Mutations in a minibinder against a Bacteroidota response regulatory domain

The target is a response regulatory domain-containing protein from Bacteroidota.

Target sequence: METIIVQDKDESILDVLTLALEQEGFEVISVNTCDEKKILELIDKQRPHAVMLDIRLSDQDCIEVCKMIKLKYPHLPVIALSCNSNVHEQYHEDGFDGYIQKPFDLDLLYKVIRKHISK

Starting binder sequence: SKEIEKKIDEILEEFKKTEDEEAFYEKVARVLTSKEDVDLLEKRMKEFVKEEAEEIDADESLSEKEKEEEKQKLFDKAGLLVLRLKLHVRALNQ

Backbone model:
């Protein structure tokens, strides 16, 4: 059973993402803050197969957390969730392995996650 | 059908105004019960949200931070509704 850490400030979005990913057979660990120390401790303890981080224009903390994850766990996929129309151009520059633009559909969510985990 | 398209137009108009998202979800879930109907709502919602985001971006009374927060609320609200409906219909067909 693959494990995914999912971070989003919106508890309702976290709940729906958890249900969607659990229906597809994933174990989900949800976090409502982009706190470097907390997320790195969860990665070390839980050894997830992927991490999903919500990125907001006014909050650079998740971009910095992504960079730290890639430094410590270079093979761990980190996927950006973003409402920004330019995420398809920006995600690689910010250090992410992939992206999902909000609002997202269920099939796209599963496809992107499966693509990155299967590596 | 034209009847379901009219219902989706009404859903989008109410979506814009609603503040009780749970009650709204329950109401929509009773109306749109097939995968095809929810897929159509999703397509129309993506177009609707794009247009609303452009209006937010054009609002000179909002700071850049306020525009980001309003768009974030809009996208999360739309995504939550559509994803819940898709999960509901998928479960019905399992």
């Amino acid at each position: 059973m693959e494990t995914i850490i999912v971070q989003d400030k919106d508890e309702s979005i976290l709940d729906v993402l958890t249900l969607a990913l659990e229906q597809e057979g994933f174990e989900v660990i949800s976090v409502n803050t982009c706190d470097e120390k907390k997320i790195l401790e969860l990665i070390d303890k839980q050894r997830p197969h992927a991490v999903m981080l919500d990125i907001r224009l006014s909050d650079q903390d998740c971009i910095e957390v992504c960079k730290m994850i890639k430094l410590k766990y270079p093979h761990l996929p980190v996927i950006a969730l973003s409402c920004n129309s330019n995420v398809h151009e920006q995600y690689h520059e910010d250090g992410f392995d992939g992206y999902i633009q909000k609002p997202f559909d269920l099939d796209l969510l599963y496809k992107v996650i499966r693509k990155h985990i299967s590596k | 059908s034209k009847e379901i398209e009219k219902k989706i137009d009404e859903i989008l108009e109410e979506f814009k105004k609603t503040e009780d998202e749970e009650a709204f979800y329950e109401k929509v879930a009773r109306v749109l019960t097939s995968k095809e109907d929810v897929d159509l709502l999703e397509k129309r919602m993506k177009e609707f949200v794009k247009e609303e985001a452009e209006e937010i971006d054009a609002d000179e009374s909002l700071s850049e931070k306020e525009k980001e927060e309003e768009k974030q609320k809009l996208f999360d609200k739309a995504g939550l509704l559509v994803l819940r409906l898709k999960l509901h219909v998928r479960a019905l067909n399992q």

All structures and outcomes here are computed predictions, and none is confirmed by experiment.

1. Problem: With the starting binder as the reference, what does Arg84Phe in helix 4 do? Solution: It is predicted to be damaging. Arg84 rests against Val16 in a target helix, while the variant cannot be placed reliably on the target. A rigid ring may fit there less well than a flexible, charged chain, but no dependable contacts show why.

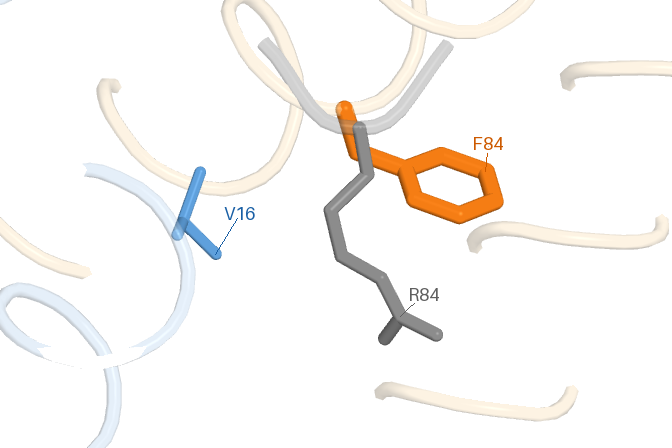
Arg84Phe beside target Val16, with the old side chain gray, the new one orange and the target's residues blue. Here and below, any dashes link polar atoms that lie close in one sampled model; the text counts only contacts that most of the models share.

2. Problem: How does Glu42Arg in binder helix 3 fare? Solution: The mutation is computed to be unfavorable. Glu42 lies against target Asp105 despite their shared negative charge. A positive residue might seem a natural partner, yet the arginine variant yields no trustworthy complex, suggesting that charge alone does not decide what fits here.

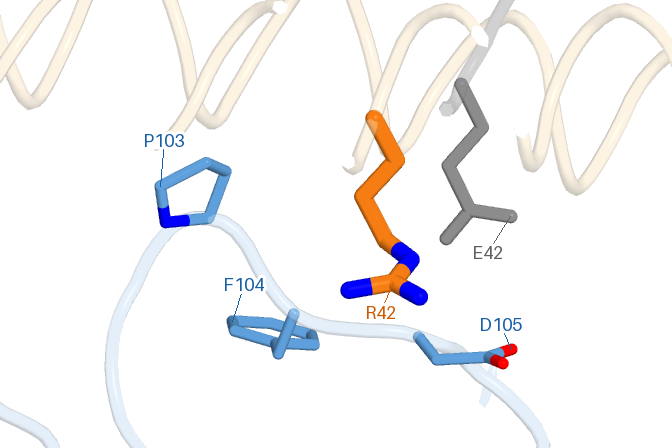
Glu42Arg with target Pro103, Phe104 and Asp105.

3. Problem: What follows from Leu87Phe in binder helix 4? Solution: A damaging effect is predicted. Leu87 makes nonpolar contact with Ala20 and Leu106 on the target's helices. With phenylalanine the binder's placement becomes uncertain, perhaps because the ring needs more room than this patch offers.

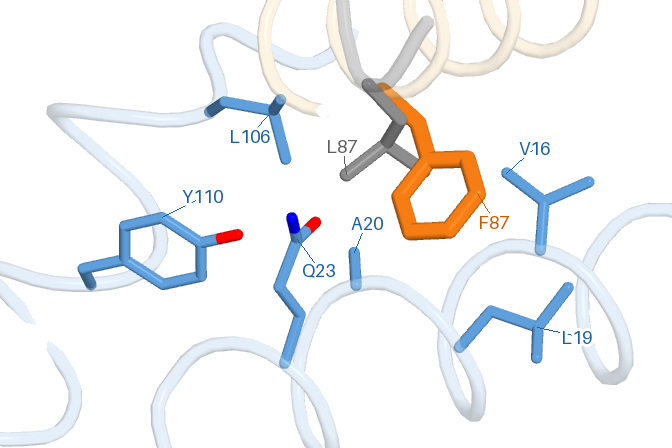
Leu87Phe among target Leu19, Ala20, Leu106 and Tyr110.

4. Problem: What is the effect of Phe75Lys in binder helix 4? Solution: It is computed to be unfavorable, so the starting binder remains the reference. Phe75 covers Cys83 in a target loop, and the lysine variant has no reliable docked arrangement. This spot probably prefers a broad ring to a charged chain.

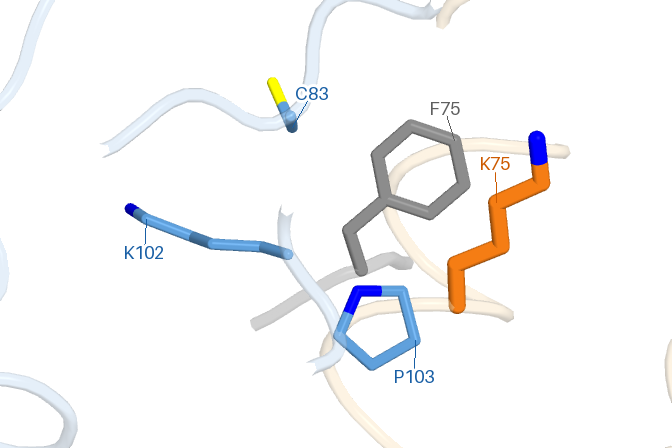
Phe75Lys near target Cys83, Lys102 and Pro103.

5. Problem: How does Gly79Leu in binder helix 4 compare with the reference? Solution: It is predicted to be advantageous, and the variant becomes the reference. Glycine only grazes target Pro103, whereas leucine reaches target Ile13, Lys102, Pro103 and Phe104. The gain plausibly comes from filling a largely nonpolar gap, and leucine also suits a helix better than glycine does.

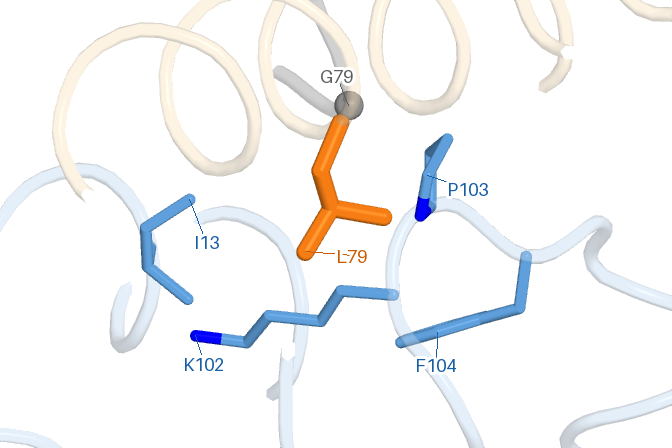
Gly79Leu with target Ile13, Lys102, Pro103 and Phe104.

6. Problem: What happens with Leu87Val in binder helix 4? Solution: The mutation is predicted to be tolerated, with no clear change, and Leu87 stays. Valine keeps target Leu19 and Ala20 but trades Leu106 for Gln23, with which it forms a backbone hydrogen bond. Binder Leu79 also loses touch with target Pro103. These gains and losses appear to cancel, so position 87 accepts a smaller aliphatic residue more readily than a ring.

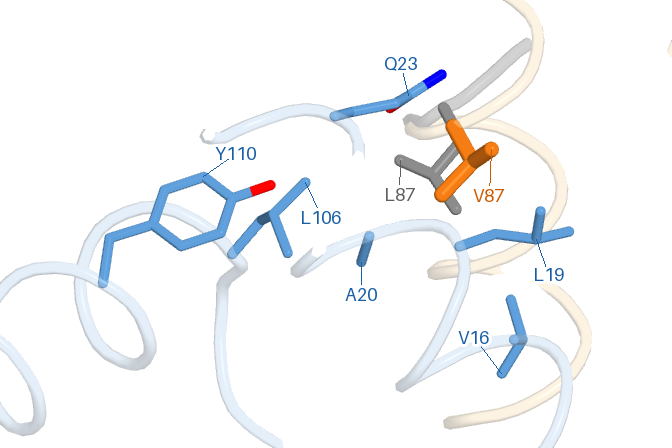
Leu87Val among target Leu19, Ala20, Gln23 and Leu106.

7. Problem: What does Leu80Gln do in binder helix 4? Solution: The computed effect is unfavorable. Leucine touches both Ser12 and Val16 on a target helix, while glutamine retains only Ser12. A polar amide is probably a poor substitute for hydrocarbon next to that valine.

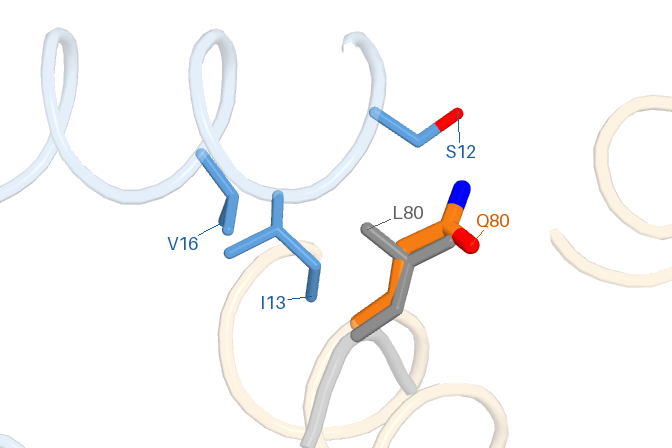
Leu80Gln beside target Ser12, Ile13 and Val16.

8. Problem: How does the binder respond to Glu42Asp in helix 3? Solution: The change is computed to be about neutral and is not kept. The shorter side chain no longer rests on target Asp105, but its negative charge remains nearby. Binder Lys86 gains a salt bridge to that same aspartate, which may offset the lost packing.

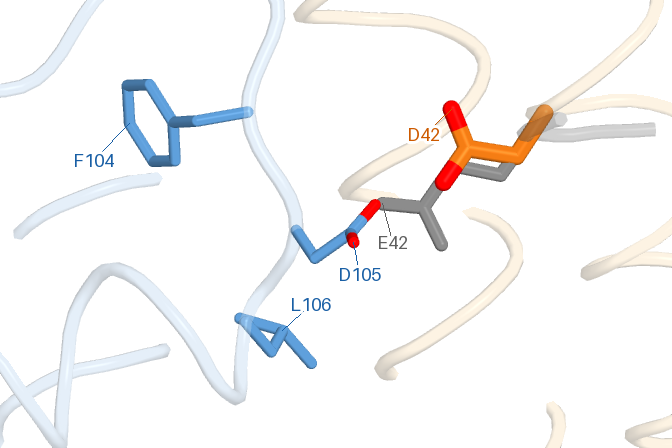
Glu42Asp with target Phe104, Asp105 and Leu106.

9. Problem: What comes of Glu68Asn in binder helix 4? Solution: This mutation is computed to be favorable and joins the reference. Both side chains touch Leu57 in a target loop, so the visible differences lie with their neighbors. Binder Lys71 now meets that leucine, and binder Gln72 hydrogen bonds to its backbone. A shorter, neutral residue may let the helix settle against the loop.

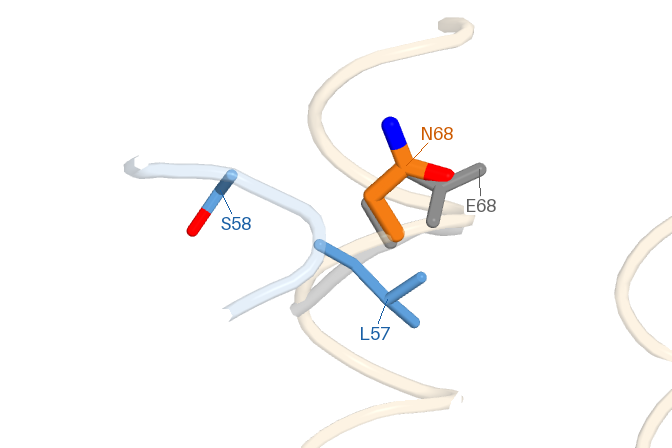
Glu68Asn next to target Leu57 and Ser58.

10. Problem: How does Asp76Trp in binder helix 4 fare? Solution: It is predicted to be severely damaging. Although close to the target's acidic Asp10, Asp76 forms salt bridges with target Arg56 and Lys102 and touches Ile13. The variant gives no dependable complex. Losing the charge pairs is a likely cause, and the bulky indole may add crowding.

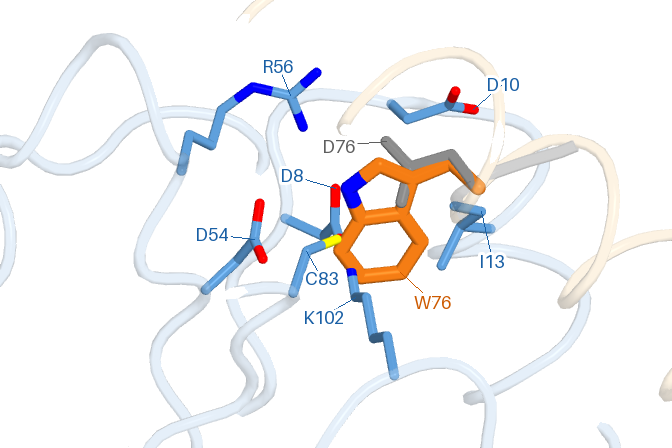
Asp76Trp laid onto the reference's pose, with target Asp10, Ile13, Arg56 and Lys102.

11. Problem: What is the result of Asn68Tyr in binder helix 4? Solution: The result is computed to be unfavorable. Tyrosine keeps target Leu57, hydrogen bonds to its backbone and reaches Arg56 and Cys83, the last also newly touched by binder Gln72. However, binder Lys71 loses its packing and Gln72 its hydrogen bond with target Leu57, and binder Lys46 leaves target Pro103. The ring seems to gain contacts at the expense of other positions.

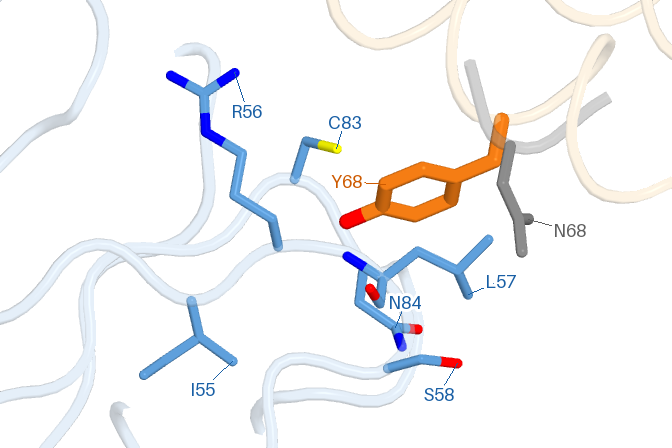
Asn68Tyr with target Arg56, Leu57, Ser58 and Cys83.

12. Problem: What does Asp76Gly do in binder helix 4? Solution: A strongly damaging effect is predicted. Glycine has no side chain to pair with target Arg56 and Lys102 or to lean on Ile13, and the binder's position becomes unresolved. Since both tiny and bulky replacements do so badly, the missing carboxylate is the likely common cause.

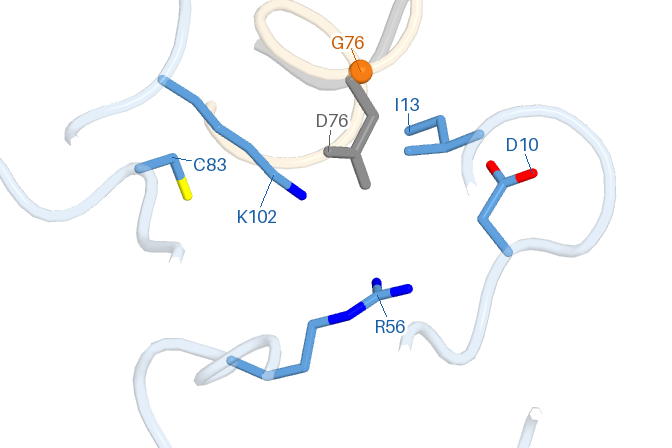
Asp76Gly near target Asp10, Ile13, Arg56 and Lys102.

13. Problem: How does Gln72Asp in binder helix 4 compare with the reference? Solution: It is predicted to be advantageous and is carried forward. Aspartate preserves the contact with target Arg56 and the hydrogen bond to the Leu57 backbone. It adds packing against Leu57 and hydrogen bonds to both the backbone and side chain of target Ser58. Elsewhere, binder Phe75 gains target Lys102, and binder Ala78 gains target Pro103. A short carboxylate appears well suited to the loop's hydrogen bond donors.

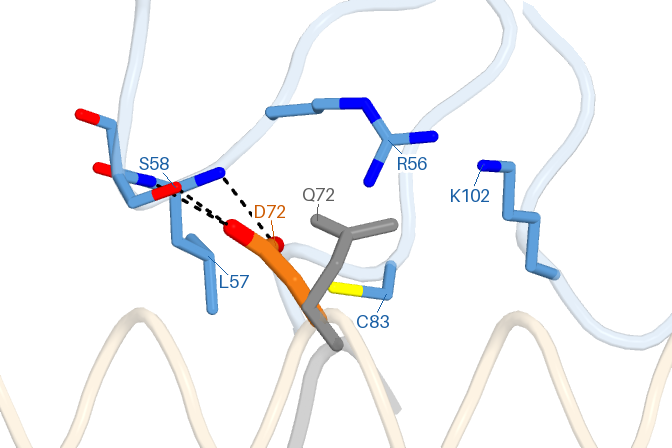
Gln72Asp beside target Arg56, Leu57 and Ser58.

14. Problem: What follows from Leu83Gly in binder helix 4? Solution: The mutation is computed to be unfavorable. Leu83 nestles among target Val16, Leu17, Phe104, Asp105 and Leu106, whereas glycine scarcely reaches Val16. Binder Leu79 and Leu80 lose target Pro103 and Val16, respectively. New contacts from binder Glu42 and Leu87 apparently cannot make up for emptying this mostly hydrophobic site.

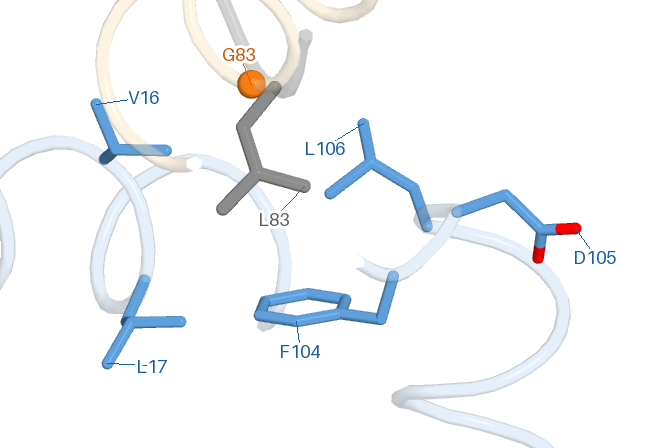
Leu83Gly among target Val16, Leu17, Phe104, Asp105 and Leu106.

15. Problem: What happens with Asp72Ile in binder helix 4? Solution: It is computed to be highly unfavorable. Isoleucine still touches target Arg56 and Leu57, but the hydrogen bonds to Leu57 and Ser58 vanish. Binder Asn68 and Lys71 lose contacts with this loop, and binder Asp76 loses its salt bridge to target Arg56. The polar bonds at position 72 thus seem to support a wider network.

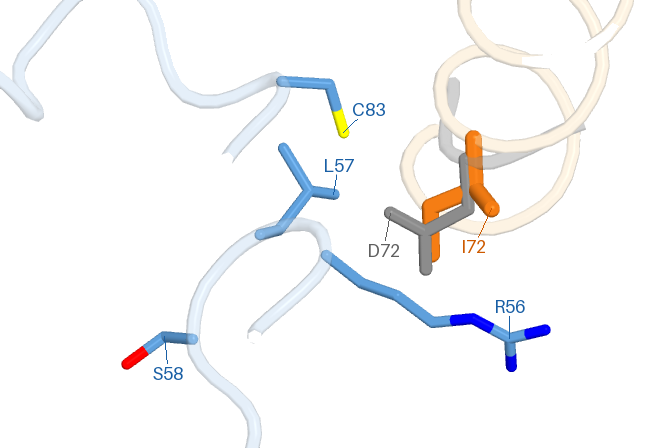
Asp72Ile with target Arg56, Leu57, Ser58 and Cys83.

16. Problem: What is the effect of Glu42His in binder helix 3? Solution: The effect is predicted to be advantageous, making this variant the reference. Histidine removes a negative charge beside target Asp105, lies against both it and Phe104, and hydrogen bonds to the target's Pro103 backbone. Binder Lys35 gains a salt bridge to target Asp107 and binder Val82 meets Asp105, although the binder's acidic Asp39 also comes near that aspartate. Given the arginine result, shape and hydrogen bonding probably matter alongside charge relief.

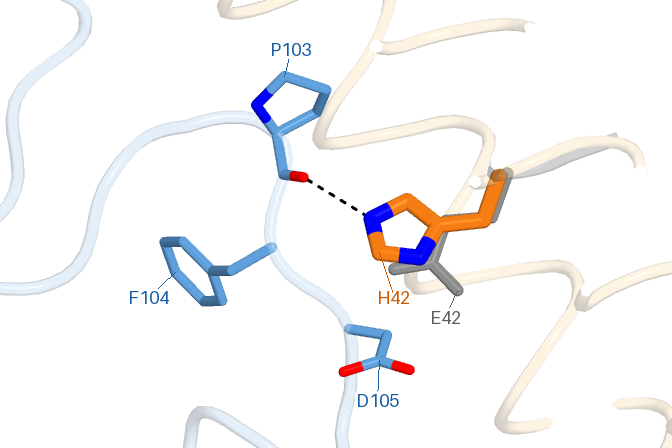
Glu42His beside target Pro103, Phe104 and Asp105.

17. Problem: How does the binder respond to Phe75Tyr in helix 4? Solution: The mutation is predicted to be tolerated without clear benefit, so Phe75 stays. Either ring contacts target Cys83, Lys102 and Pro103, though the variant lacks the salt bridge from binder Lys35 to target Asp107. Unlike lysine, tyrosine preserves the aromatic surface that this position seems to need.

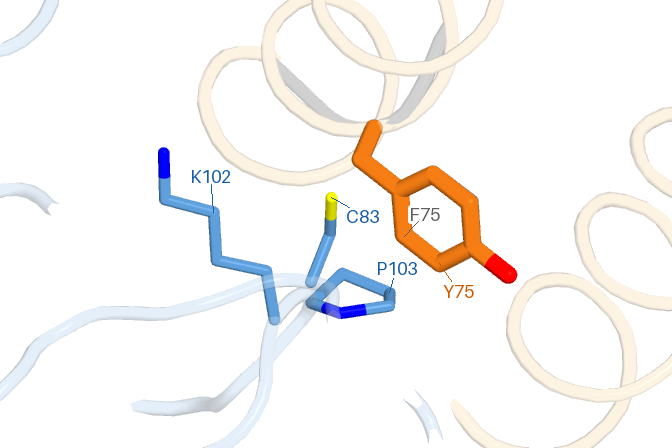
Phe75Tyr with target Cys83, Lys102 and Pro103.

18. Problem: What comes of His42Asp in binder helix 3? Solution: It is computed to be unfavorable. Aspartate gives up the hydrogen bond to target Pro103 and the packing against Phe104 and Asp105, and puts a like charge back beside the latter. Binder Lys35 and Val82 lose their contacts too, apparently outweighing binder Leu83's renewed touch on target Leu106 and binder Asp39's retreat from Asp105. This agrees with the earlier near tie between aspartate and glutamate.

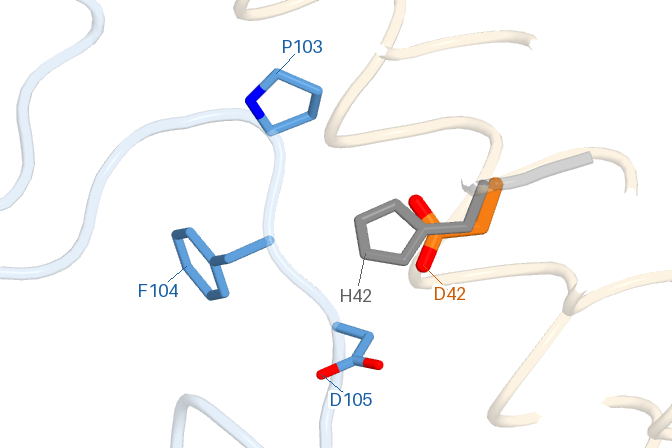
His42Asp near target Pro103, Phe104 and Asp105.

19. Problem: How does Asp76His in binder helix 4 fare? Solution: It is predicted to be damaging, and Asp76 stays. Histidine escapes the repulsion from target Asp8 and Asp10, hydrogen bonds to Asp10 and keeps Ile13, but forfeits the salt bridges to target Arg56 and Lys102. Binder Phe75 and Arg84 also lose target Pro103 and Val16, respectively. The new bond may explain why the penalty is milder than for tryptophan or glycine, though those variants have an earlier reference.

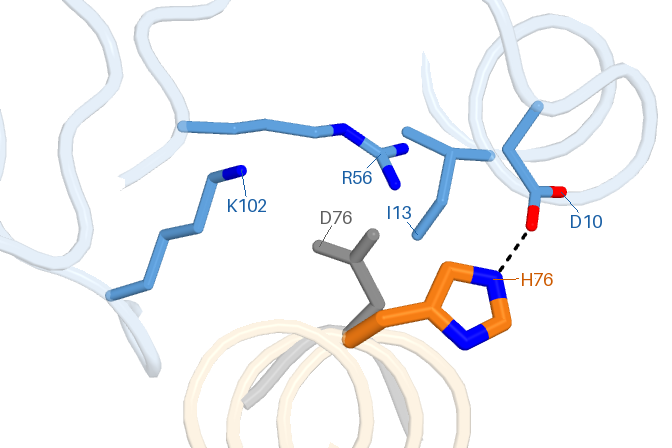
Asp76His with target Asp10, Ile13, Arg56 and Lys102.

The best design overall is variant 16, which carries Glu42His+Glu68Asn+Gln72Asp+Gly79Leu. It is computed to be far more favorable than the starting binder, and its interface is predicted with confidence.

Final binder sequence: SKEIEKKIDEILEEFKKTEDEEAFYEKVARVLTSKEDVDLLHKRMKEFVKEEAEEIDADESLSEKEKNEEKDKLFDKALLLVLRLKLHVRALNQ

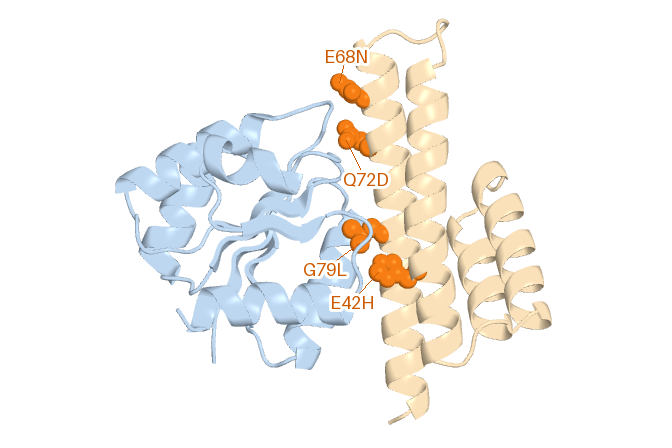
The whole final complex, with the target pale blue, the binder pale orange and the side chains that differ from the start as orange spheres.

For this target, the predictions favor a binder helix with a continuous aliphatic face. Binder Leu79, Leu80, Leu83 and Leu87 cover the nonpolar surface around target Ile13, Val16, Ala20, Phe104 and Leu106, with valine also acceptable at 87. Beside them, position 75 does best with phenylalanine or tyrosine over target Cys83, Lys102 and Pro103.

They also favor compact polar residues against the target's loops. Binder Asp76 pairs with target Arg56 and Lys102, and binder Asp72 hydrogen bonds to target Leu57 and Ser58, with the binder's small, neutral Asn68 alongside. From helix 3, His42 suits the target stretch from Pro103 to Asp105. Binder Lys35, Lys86 and Arg90 add salt bridges to target Asp107, Asp105 and Glu24, respectively, although no variant mutates them.

The largest predicted penalties come from replacing binder Asp76 with tryptophan or glycine, or Asp72 with isoleucine. The predictions also argue against glycine at binder positions 79 and 83, glutamine at 80, lysine at 75, tyrosine at 68, phenylalanine at 84 or 87, and arginine or an acidic residue at 42.